The surface that this binder covered was mainly a set of β-strands, with neighbouring loops, on a DUF4783 domain-containing protein from the Bacteroidota/Chlorobiota group. The binder, an 86-residue helical miniprotein, met it chiefly through helix 3.

Target sequence: MKTIHKSIILFGLLSLLAGAQISNFSSGGRKQAKNPDPITAFKEIESGIKHADPAGFSKYLSENSYLSLPNGVTGYFSSNQSFYILKDFFKTFIPVTFSFTIPAGSKETVATGALVFESKGKRENATVYIALTYEGTTWRITQFMVN

Starting binder: MLEEYRAQIEALKELRELFPDEPNVYQHISHLIARAEELLAQLEAMEAAGDDDEERYDRIEEELEQRIGNAFGGVAFNLQARAKRQ

Modelled complex:
């Protein structure tokens, strides 16, 4: 593999994580979007995380979601498994504050957010990454990663 | 066009190789790549057949873009997590 290709790809990835500039993924910006705006789903997920309550977004859990959590749970899970995994996770990693960074008018299907949580009496920080895919008639969480 | 999607998928295959000792991450990126390849093949088949179902084409293309974006996001997040552990 050429080292130069890896460096160029890595810089592109860092730009994607910054979250705002979707140039190549949005090239058809004039055509009517077929899927509803994901913002409502992200706001409901945000609220559920803020309140340590995955029931607030359980309707968005996919039958094949990738979870990667700092408690060691990693892999693909059904919607029911994911619900209880996240419920147990929030009992130990208790959210103090959480918000996504979502620019107004964004049609992004991925979002990151800053989580402050309390664990064993100490406040710590993590980044939450949520990816949505439109499946059938609704948005589904296909990636739920916390680091 | 579709060549750009192909190039992005090939880049993801190279990036996946950054995780040889993290099998859950490697497998996850591989699943997203496989789905993206299925969707790209559907678009290629529609173009080859002259299929003018614009609504179906746009729906498949939107999911393809989502799967590719999700895969790049997954790679970036896991590289950042690796850097944080060091």
């Amino acid at each position: 593999m050429k080292t130069i290709h890896k460096s160029i790809i890595l810089f592109g990835l860092l730009s994607l994580l910054a979250g705002a500039q979707i140039s190549n993924f949005s090239s058809g910006g004039r055509k009517q979007a077929k899927n509803p705006d994901p913002i409502t789903a992200f706001k409901e997920i945000e609220s559920g995380i803020k309140h340590a309550d995955p029931a607030g977004f359980s309707k968005y859990l996919s039958e094949n979601s990738y979870l990667s959590l700092p408690n060691g749970v990693t892999g693909y899970f059904s919607s029911n498994q994911s619900f209880y995994i996240l419920k147990d996770f929030f009992k130990t990693f208790i959210p103090v504050t959480f918000s996504f960074t979502i620019p107004a008018g964004s049609k992004e299907t991925v979002a990151t957010g800053a989580l402050v949580f309390e664990s064993k009496g100490k406040r710590e920080n993590a980044t939450v990454y949520i990816a949505l895919t439109y499946e059938g008639t609704t948005w589904r969480i296909t990636q739920f990663m916390v680091n | 066009m579709l060549e750009e999607y192909r190039a992005q998928i090939e880049a993801l295959k190279e990036l996946r190789e950054l995780f040889p000792d993290e099998p859950n991450v490697y497998q996850h990126i591989s699943h997203l790549i496989a789905r993206a390849e299925e969707l790209l093949a559907q678009l290629e088949a529609m173009e080859a057949a002259g299929d003018d179902d614009e609504e179906r084409y746009d729906r498949i293309e939107e999911e393809l873009e989502q799967r590719i974006g999700n895969a790049f996001g997954g790679v970036a997040f896991n590289l950042q997590a690796r850097a944080k552990r060091q």

Every structure and binding outcome here was computed, not measured. Each candidate introduced swaps into the working design, the best binder so far, and only improvements were carried forward.

Scoring Gln66→His suggested unchanged binding. Both side chains rested against the target's loop residue Thr109, so the ring apparently did the amide's job on helix 3.

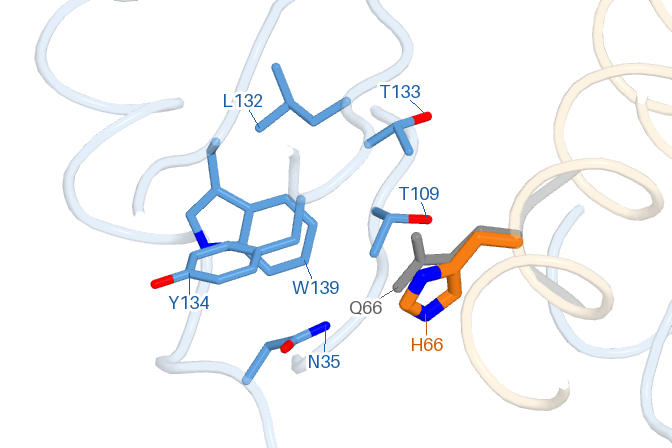
Gln66→His near target Thr109 and Trp139, with the old side chain gray, the new one orange and target residues blue. Here and below, any dashes link polar atoms that lie close in one sampled model; the text counts only contacts that most of the models share.

Our model estimated that Gln80→Lys with Ala81→Leu diminished binding. On helix 3, Gln80 had grazed target Leu17 and Asn147, while Ala81 had sat against Asn147. Leucine may have crowded that spot, but the candidate could not be placed reliably, and neither swap was isolated.

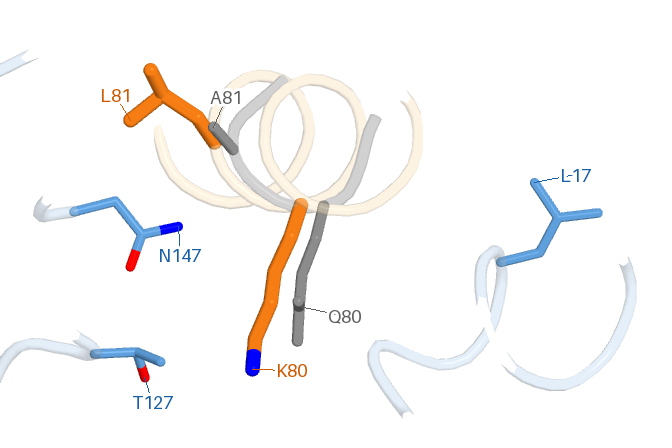
Gln80→Lys and Ala81→Leu near target Leu17, Thr127 and Asn147.

The Ala76→Asp mutant looked like a wash in the prediction. This helix 3 alanine had touched target Leu13 and Leu17; aspartate kept only Leu17. The binder shifted, and its Asn70 gained a backbone hydrogen bond to target Tyr129, perhaps offsetting the cost of putting charge beside leucine.

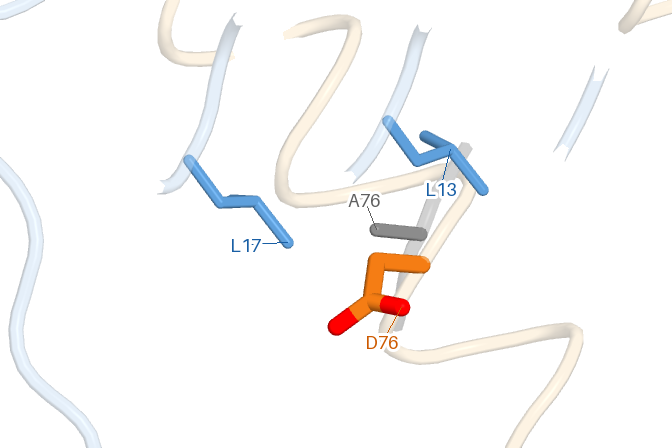
Ala76→Asp near target Leu13 and Leu17.

In silico, affinity with Glu65→Thr and Gln80→Arg was on par with the working design. Position 65 made no lasting target contact either way, and arginine gave up glutamine's faint touch on target Leu17 and Asn147, which apparently mattered little.

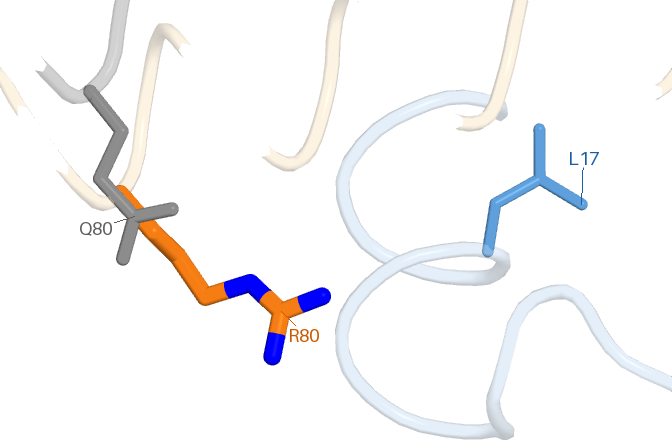
Gln80→Arg near target Leu17.

Scoring Glu55→Ala with Glu62→Asp, both on helix 3, suggested no change in binding. Position 55 stayed out of the interface, while position 62 traded a hydrogen bond to target Asn35 for a salt bridge to Lys31. Binder Asp58 also paired with target Lys34, but contacts with target Val146 and Asn147 were lost, possibly cancelling the gains.

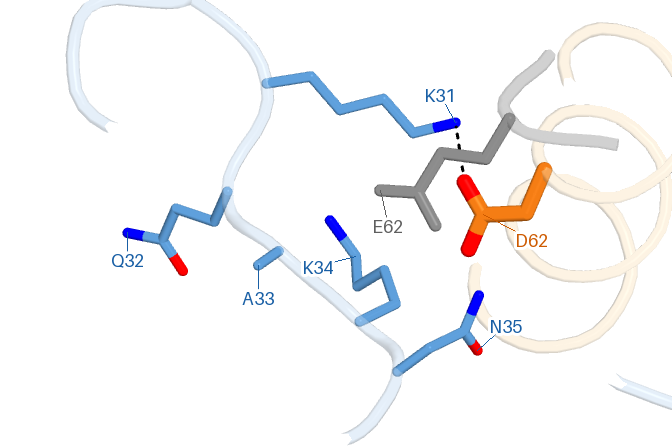
Glu62→Asp near target Lys31, Lys34 and Asn35.

Our model estimated that Gln8→Ile, on helix 1, did not change binding. Glutamine had only brushed target Phe25, whereas isoleucine packed against it, as did binder Glu65. Hydrophobic side chains suit aromatic neighbours, but this pairing brought no evident benefit.

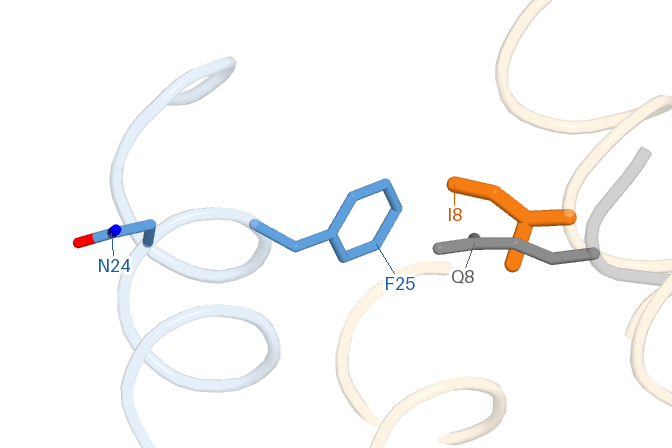
Gln8→Ile near target Asn24 and Phe25.

The mutant combining Glu63→Asp and Asn70→Phe was predicted to be a step backward, with no dependable placement. Glu63 had merely skimmed target Thr133, but Asn70, midway along helix 3, had lain against target Ala131 and hydrogen-bonded to Thr133, Thr142 and, through backbone, Gln143. Phenylalanine cannot make those side-chain bonds and may have been too bulky, though it was not tested alone.

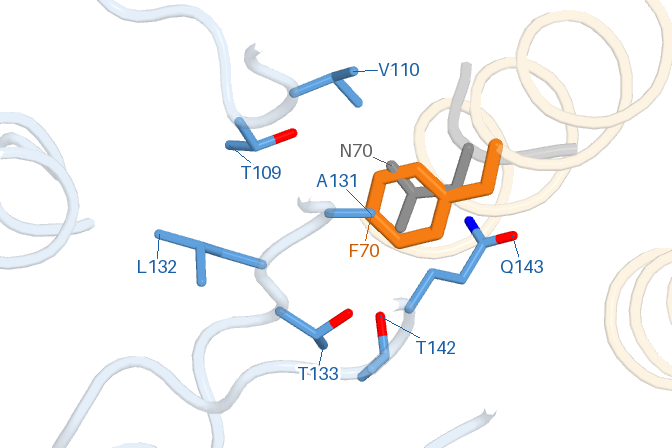
Asn70→Phe near target Ala131, Thr133, Thr142 and Gln143.

In silico, the Gly69→Glu variant's affinity improved over the working design. Glycine had scarcely reached target Phe25 and Tyr129. Glutamate packed against target Glu108 and Val110 and hydrogen-bonded to Thr109's side chain and backbone, while binder Asn70 gained a backbone bond to target Tyr129. These contacts seemingly outweighed repulsion from Glu108, and the swap was kept.

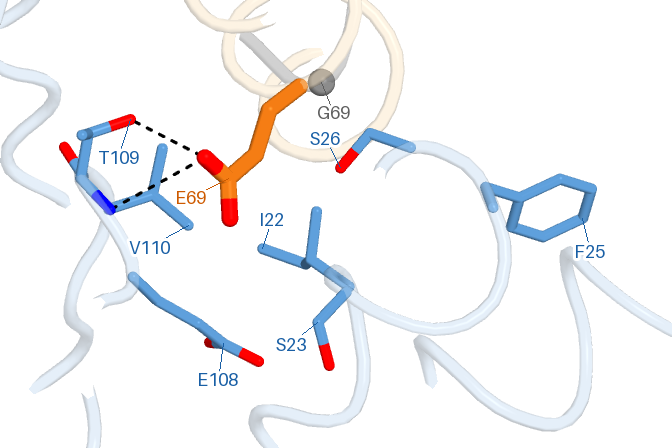
Gly69→Glu near target Glu108, Thr109 and Val110.

Scoring Asn70→Gly with Gly74→Ala suggested far better binding, and both swaps joined the working design. Gly70 surrendered asparagine's contacts with target Ala131, Thr133 and Thr142, yet retained the backbone bonds to Tyr129 and Gln143. Position 74 exchanged a backbone bond to target Tyr129 for light contact with Tyr129, Gln143 and Met145. The contacts alone did not explain the gain; removing a side chain may have let the helix settle better against the strands.

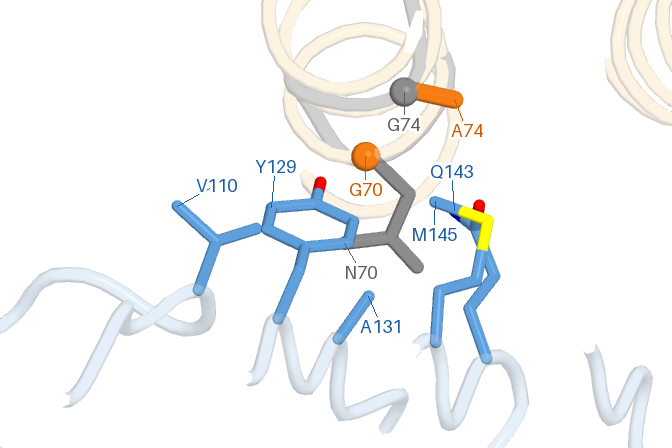
Asn70→Gly and Gly74→Ala near target Tyr129, Gln143 and Met145, with the old binder overlaid on the new pose.

Our model estimated that Arg59→Trp with Gly70→Tyr greatly diminished binding. Position 59, previously out of contact, just reached target Lys34. Tyrosine packed against target Val110 and Ala131 and bonded to Leu132's backbone, but the binder moved, losing position 70's bond to Tyr129 and contacts with target Thr109, Thr133 and Tyr134. The ring probably won its own contacts by displacing the helix.

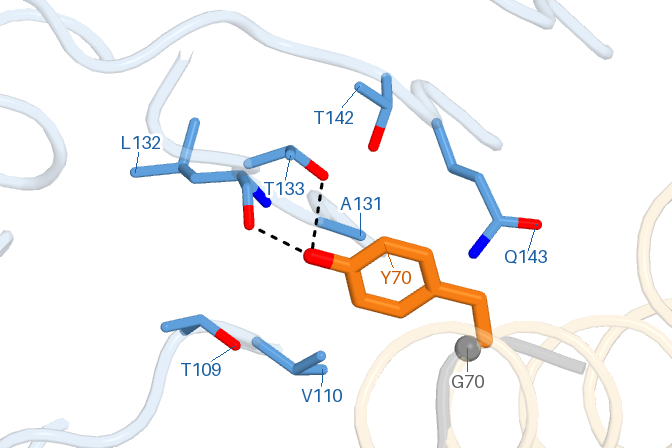
Gly70→Tyr near target Val110, Ala131 and Leu132, with the old binder overlaid.

The Met1→Gly mutant looked neutral in the model. Neither residue at this end of the binder engaged the target, and a contact gained between binder Asn24 and target Thr74 made no apparent difference.

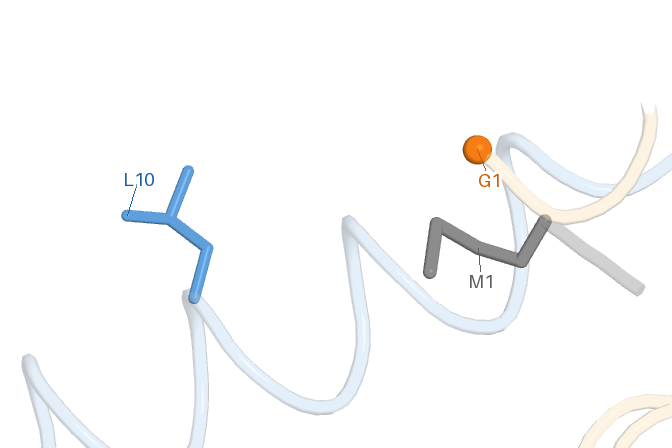
Met1→Gly, shown with target Leu10.

The Glu47→Trp variant's computed affinity roughly matched the working design's. This helix 2 position held no target contact before or after, leaving the large ring without a partner.

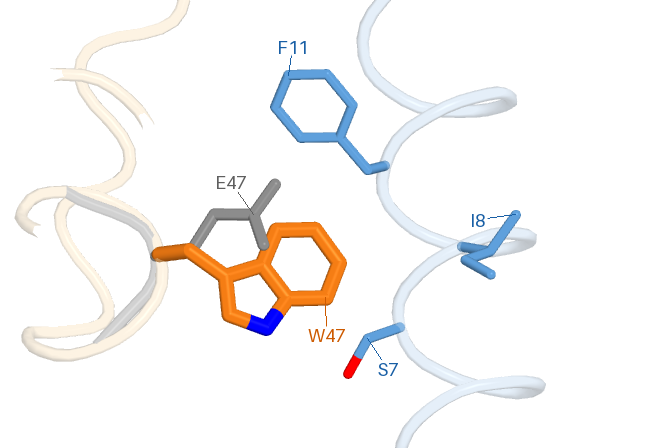
Glu47→Trp with target Ser7, Ile8 and Phe11, and the old binder overlaid.

Scoring Ala74→Lys suggested much poorer binding. Alanine had fitted lightly against target Tyr129, Gln143 and Met145, whereas lysine yielded no trustworthy complex. A long, charged side chain probably found neither room nor a countercharge there.

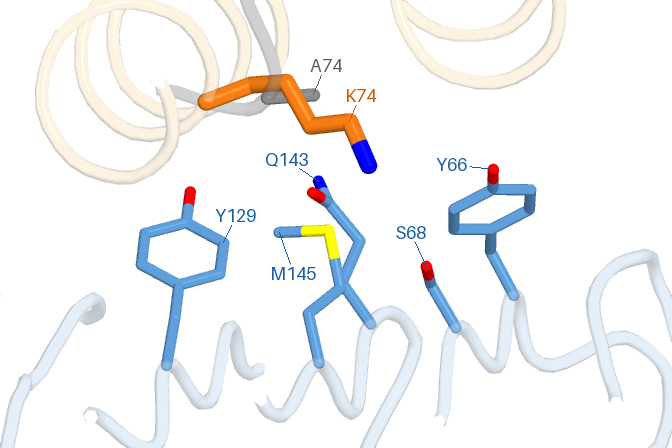
Ala74→Lys near target Tyr129, Gln143 and Met145.

Our model estimated that Arg67→Gln with Glu69→Arg left binding about the same. Position 67 lost its salt bridge to target Glu135 and loosened against Thr133. Position 69 lost its bond to target Thr109 but kept Val110 and turned repulsion from Glu108 into a salt bridge. The gains and losses may have balanced.

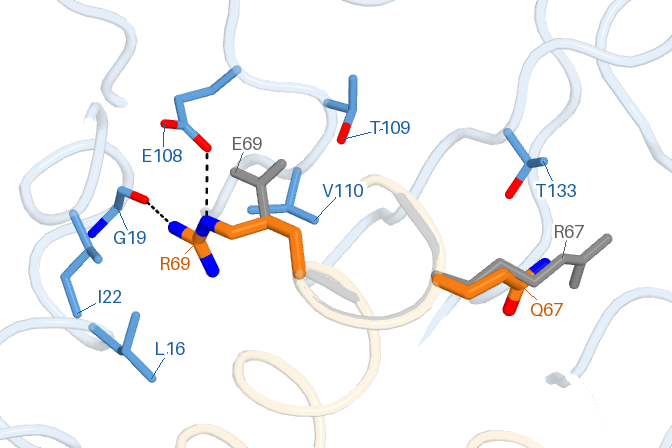
Arg67→Gln and Glu69→Arg near target Glu108, Val110 and Thr133, with the old binder overlaid.

The mutant carrying Glu61→Asp and Ala74→Gly was a predicted draw. Position 61 had no stable target contact in either form, and glycine regained its backbone bond to target Tyr129 as the binder shifted. Since undoing Ala74 apparently cost little, Gly70 probably supplied most of the earlier large gain.

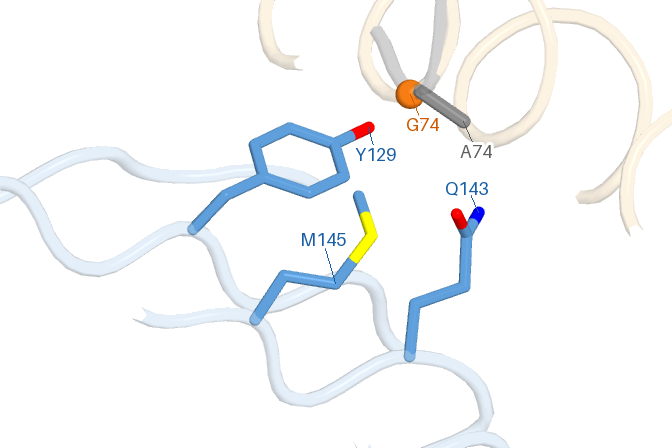
Ala74→Gly near target Tyr129, Gln143 and Met145, with the old binder overlaid.

In silico, affinity with Phe77→Leu and Lys84→Asp declined sharply. Phe77 had spread across target Thr127, Tyr129, Met145, Val146 and Asn147; leucine missed Val146, and the binder moved. Further along helix 3, aspartate lost lysine's hydrogen bonds to the backbone of target Asn125 and Asn147. The missing aromatic face, the reversed charge or both could have been responsible.

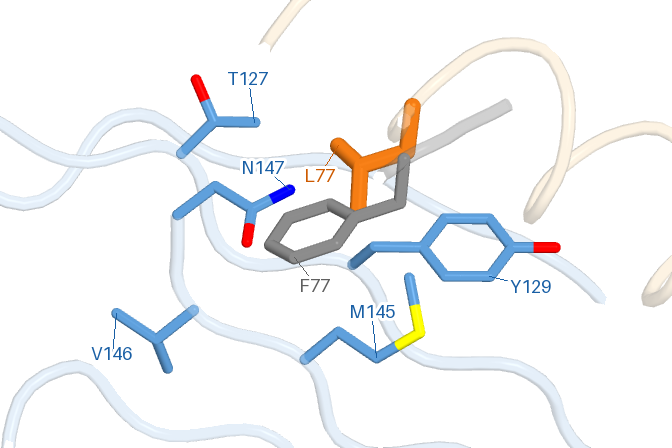
Phe77→Leu near target Tyr129, Met145 and Val146.

Scoring Lys84→Asn suggested unchanged binding, although the same bonds to target Asn125 and Asn147 disappeared. They therefore seemed dispensable, pointing to leucine or to aspartate's negative charge as the previous candidate's problem.

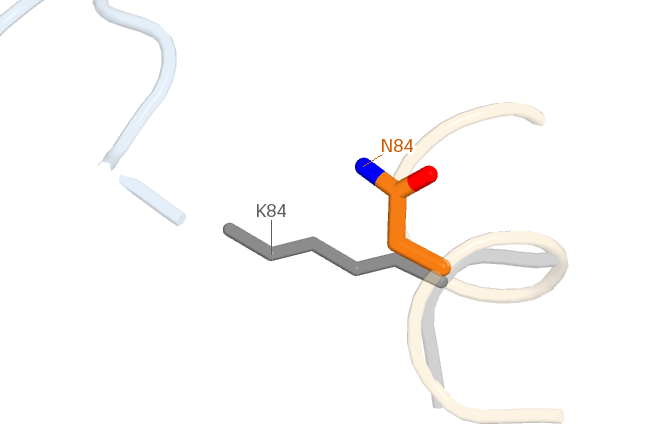
Lys84→Asn, with the old binder overlaid and no target residue close enough to draw.

Our model estimated that Ala74→Gln severely weakened binding. Where alanine had made only glancing contact, glutamine hydrogen-bonded to target Gln143 and pressed against Met145, while binder Lys84 lost its bond to target Asn125. Those contacts did not account for the drop, but crowding would fit the pattern here: glycine and alanine were tolerated, lysine and glutamine were not.

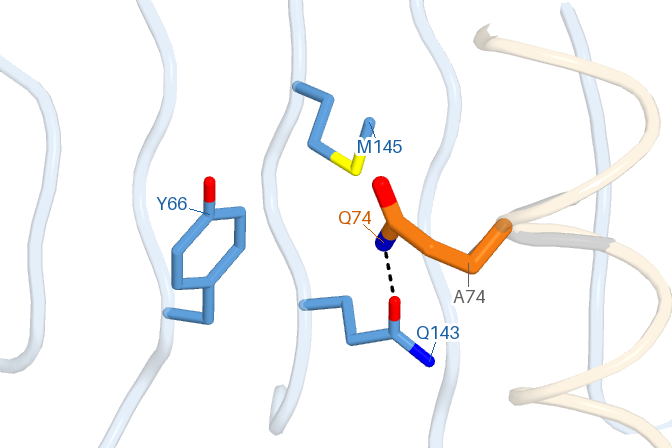
Ala74→Gln near target Tyr66, Gln143 and Met145, with the old binder overlaid.

The best design overall carried Gly69→Glu, Asn70→Gly and Gly74→Ala. It was predicted to bind far better than the starting binder, with a confidently modelled interface.

Final binder: MLEEYRAQIEALKELRELFPDEPNVYQHISHLIARAEELLAQLEAMEAAGDDDEERYDRIEEELEQRIEGAFGAVAFNLQARAKRQ

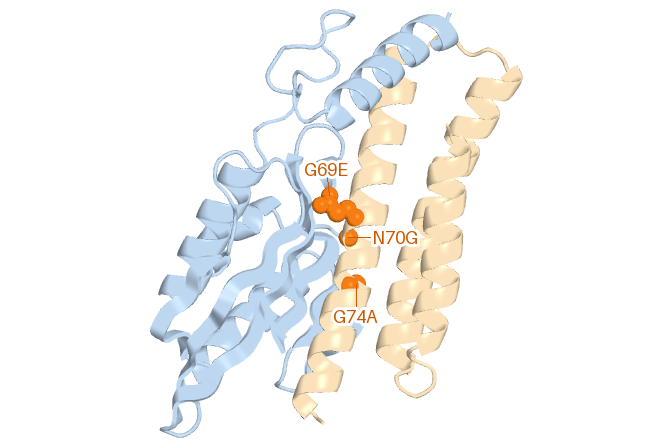
The final complex, with the target pale blue, the binder pale orange and side chains that differ from the start as orange spheres.

The predictions favored a helix that presented very small residues to the target's strands around Tyr129 and Gln143: glycine at binder position 70, and alanine or glycine at 74. Beside them, position 69 benefited from a side chain reaching target Val110 and the adjoining loop. Glutamate served, as did arginine when paired with Gln67. Binder Phe77 supplied broad aromatic packing and seemed worth preserving.

Binder His28 and His31 against target Tyr76, Gln66 against Thr109 and Trp139, and Arg67 against Thr133 and Glu135 also carried the modelled interface, though none was shown to be essential. Peripheral swaps generally achieved little. The predictions argued against combining Lys80 with Leu81 or Leu77 with Asp84, and above all against bulk at 70 or 74, even when it added contacts.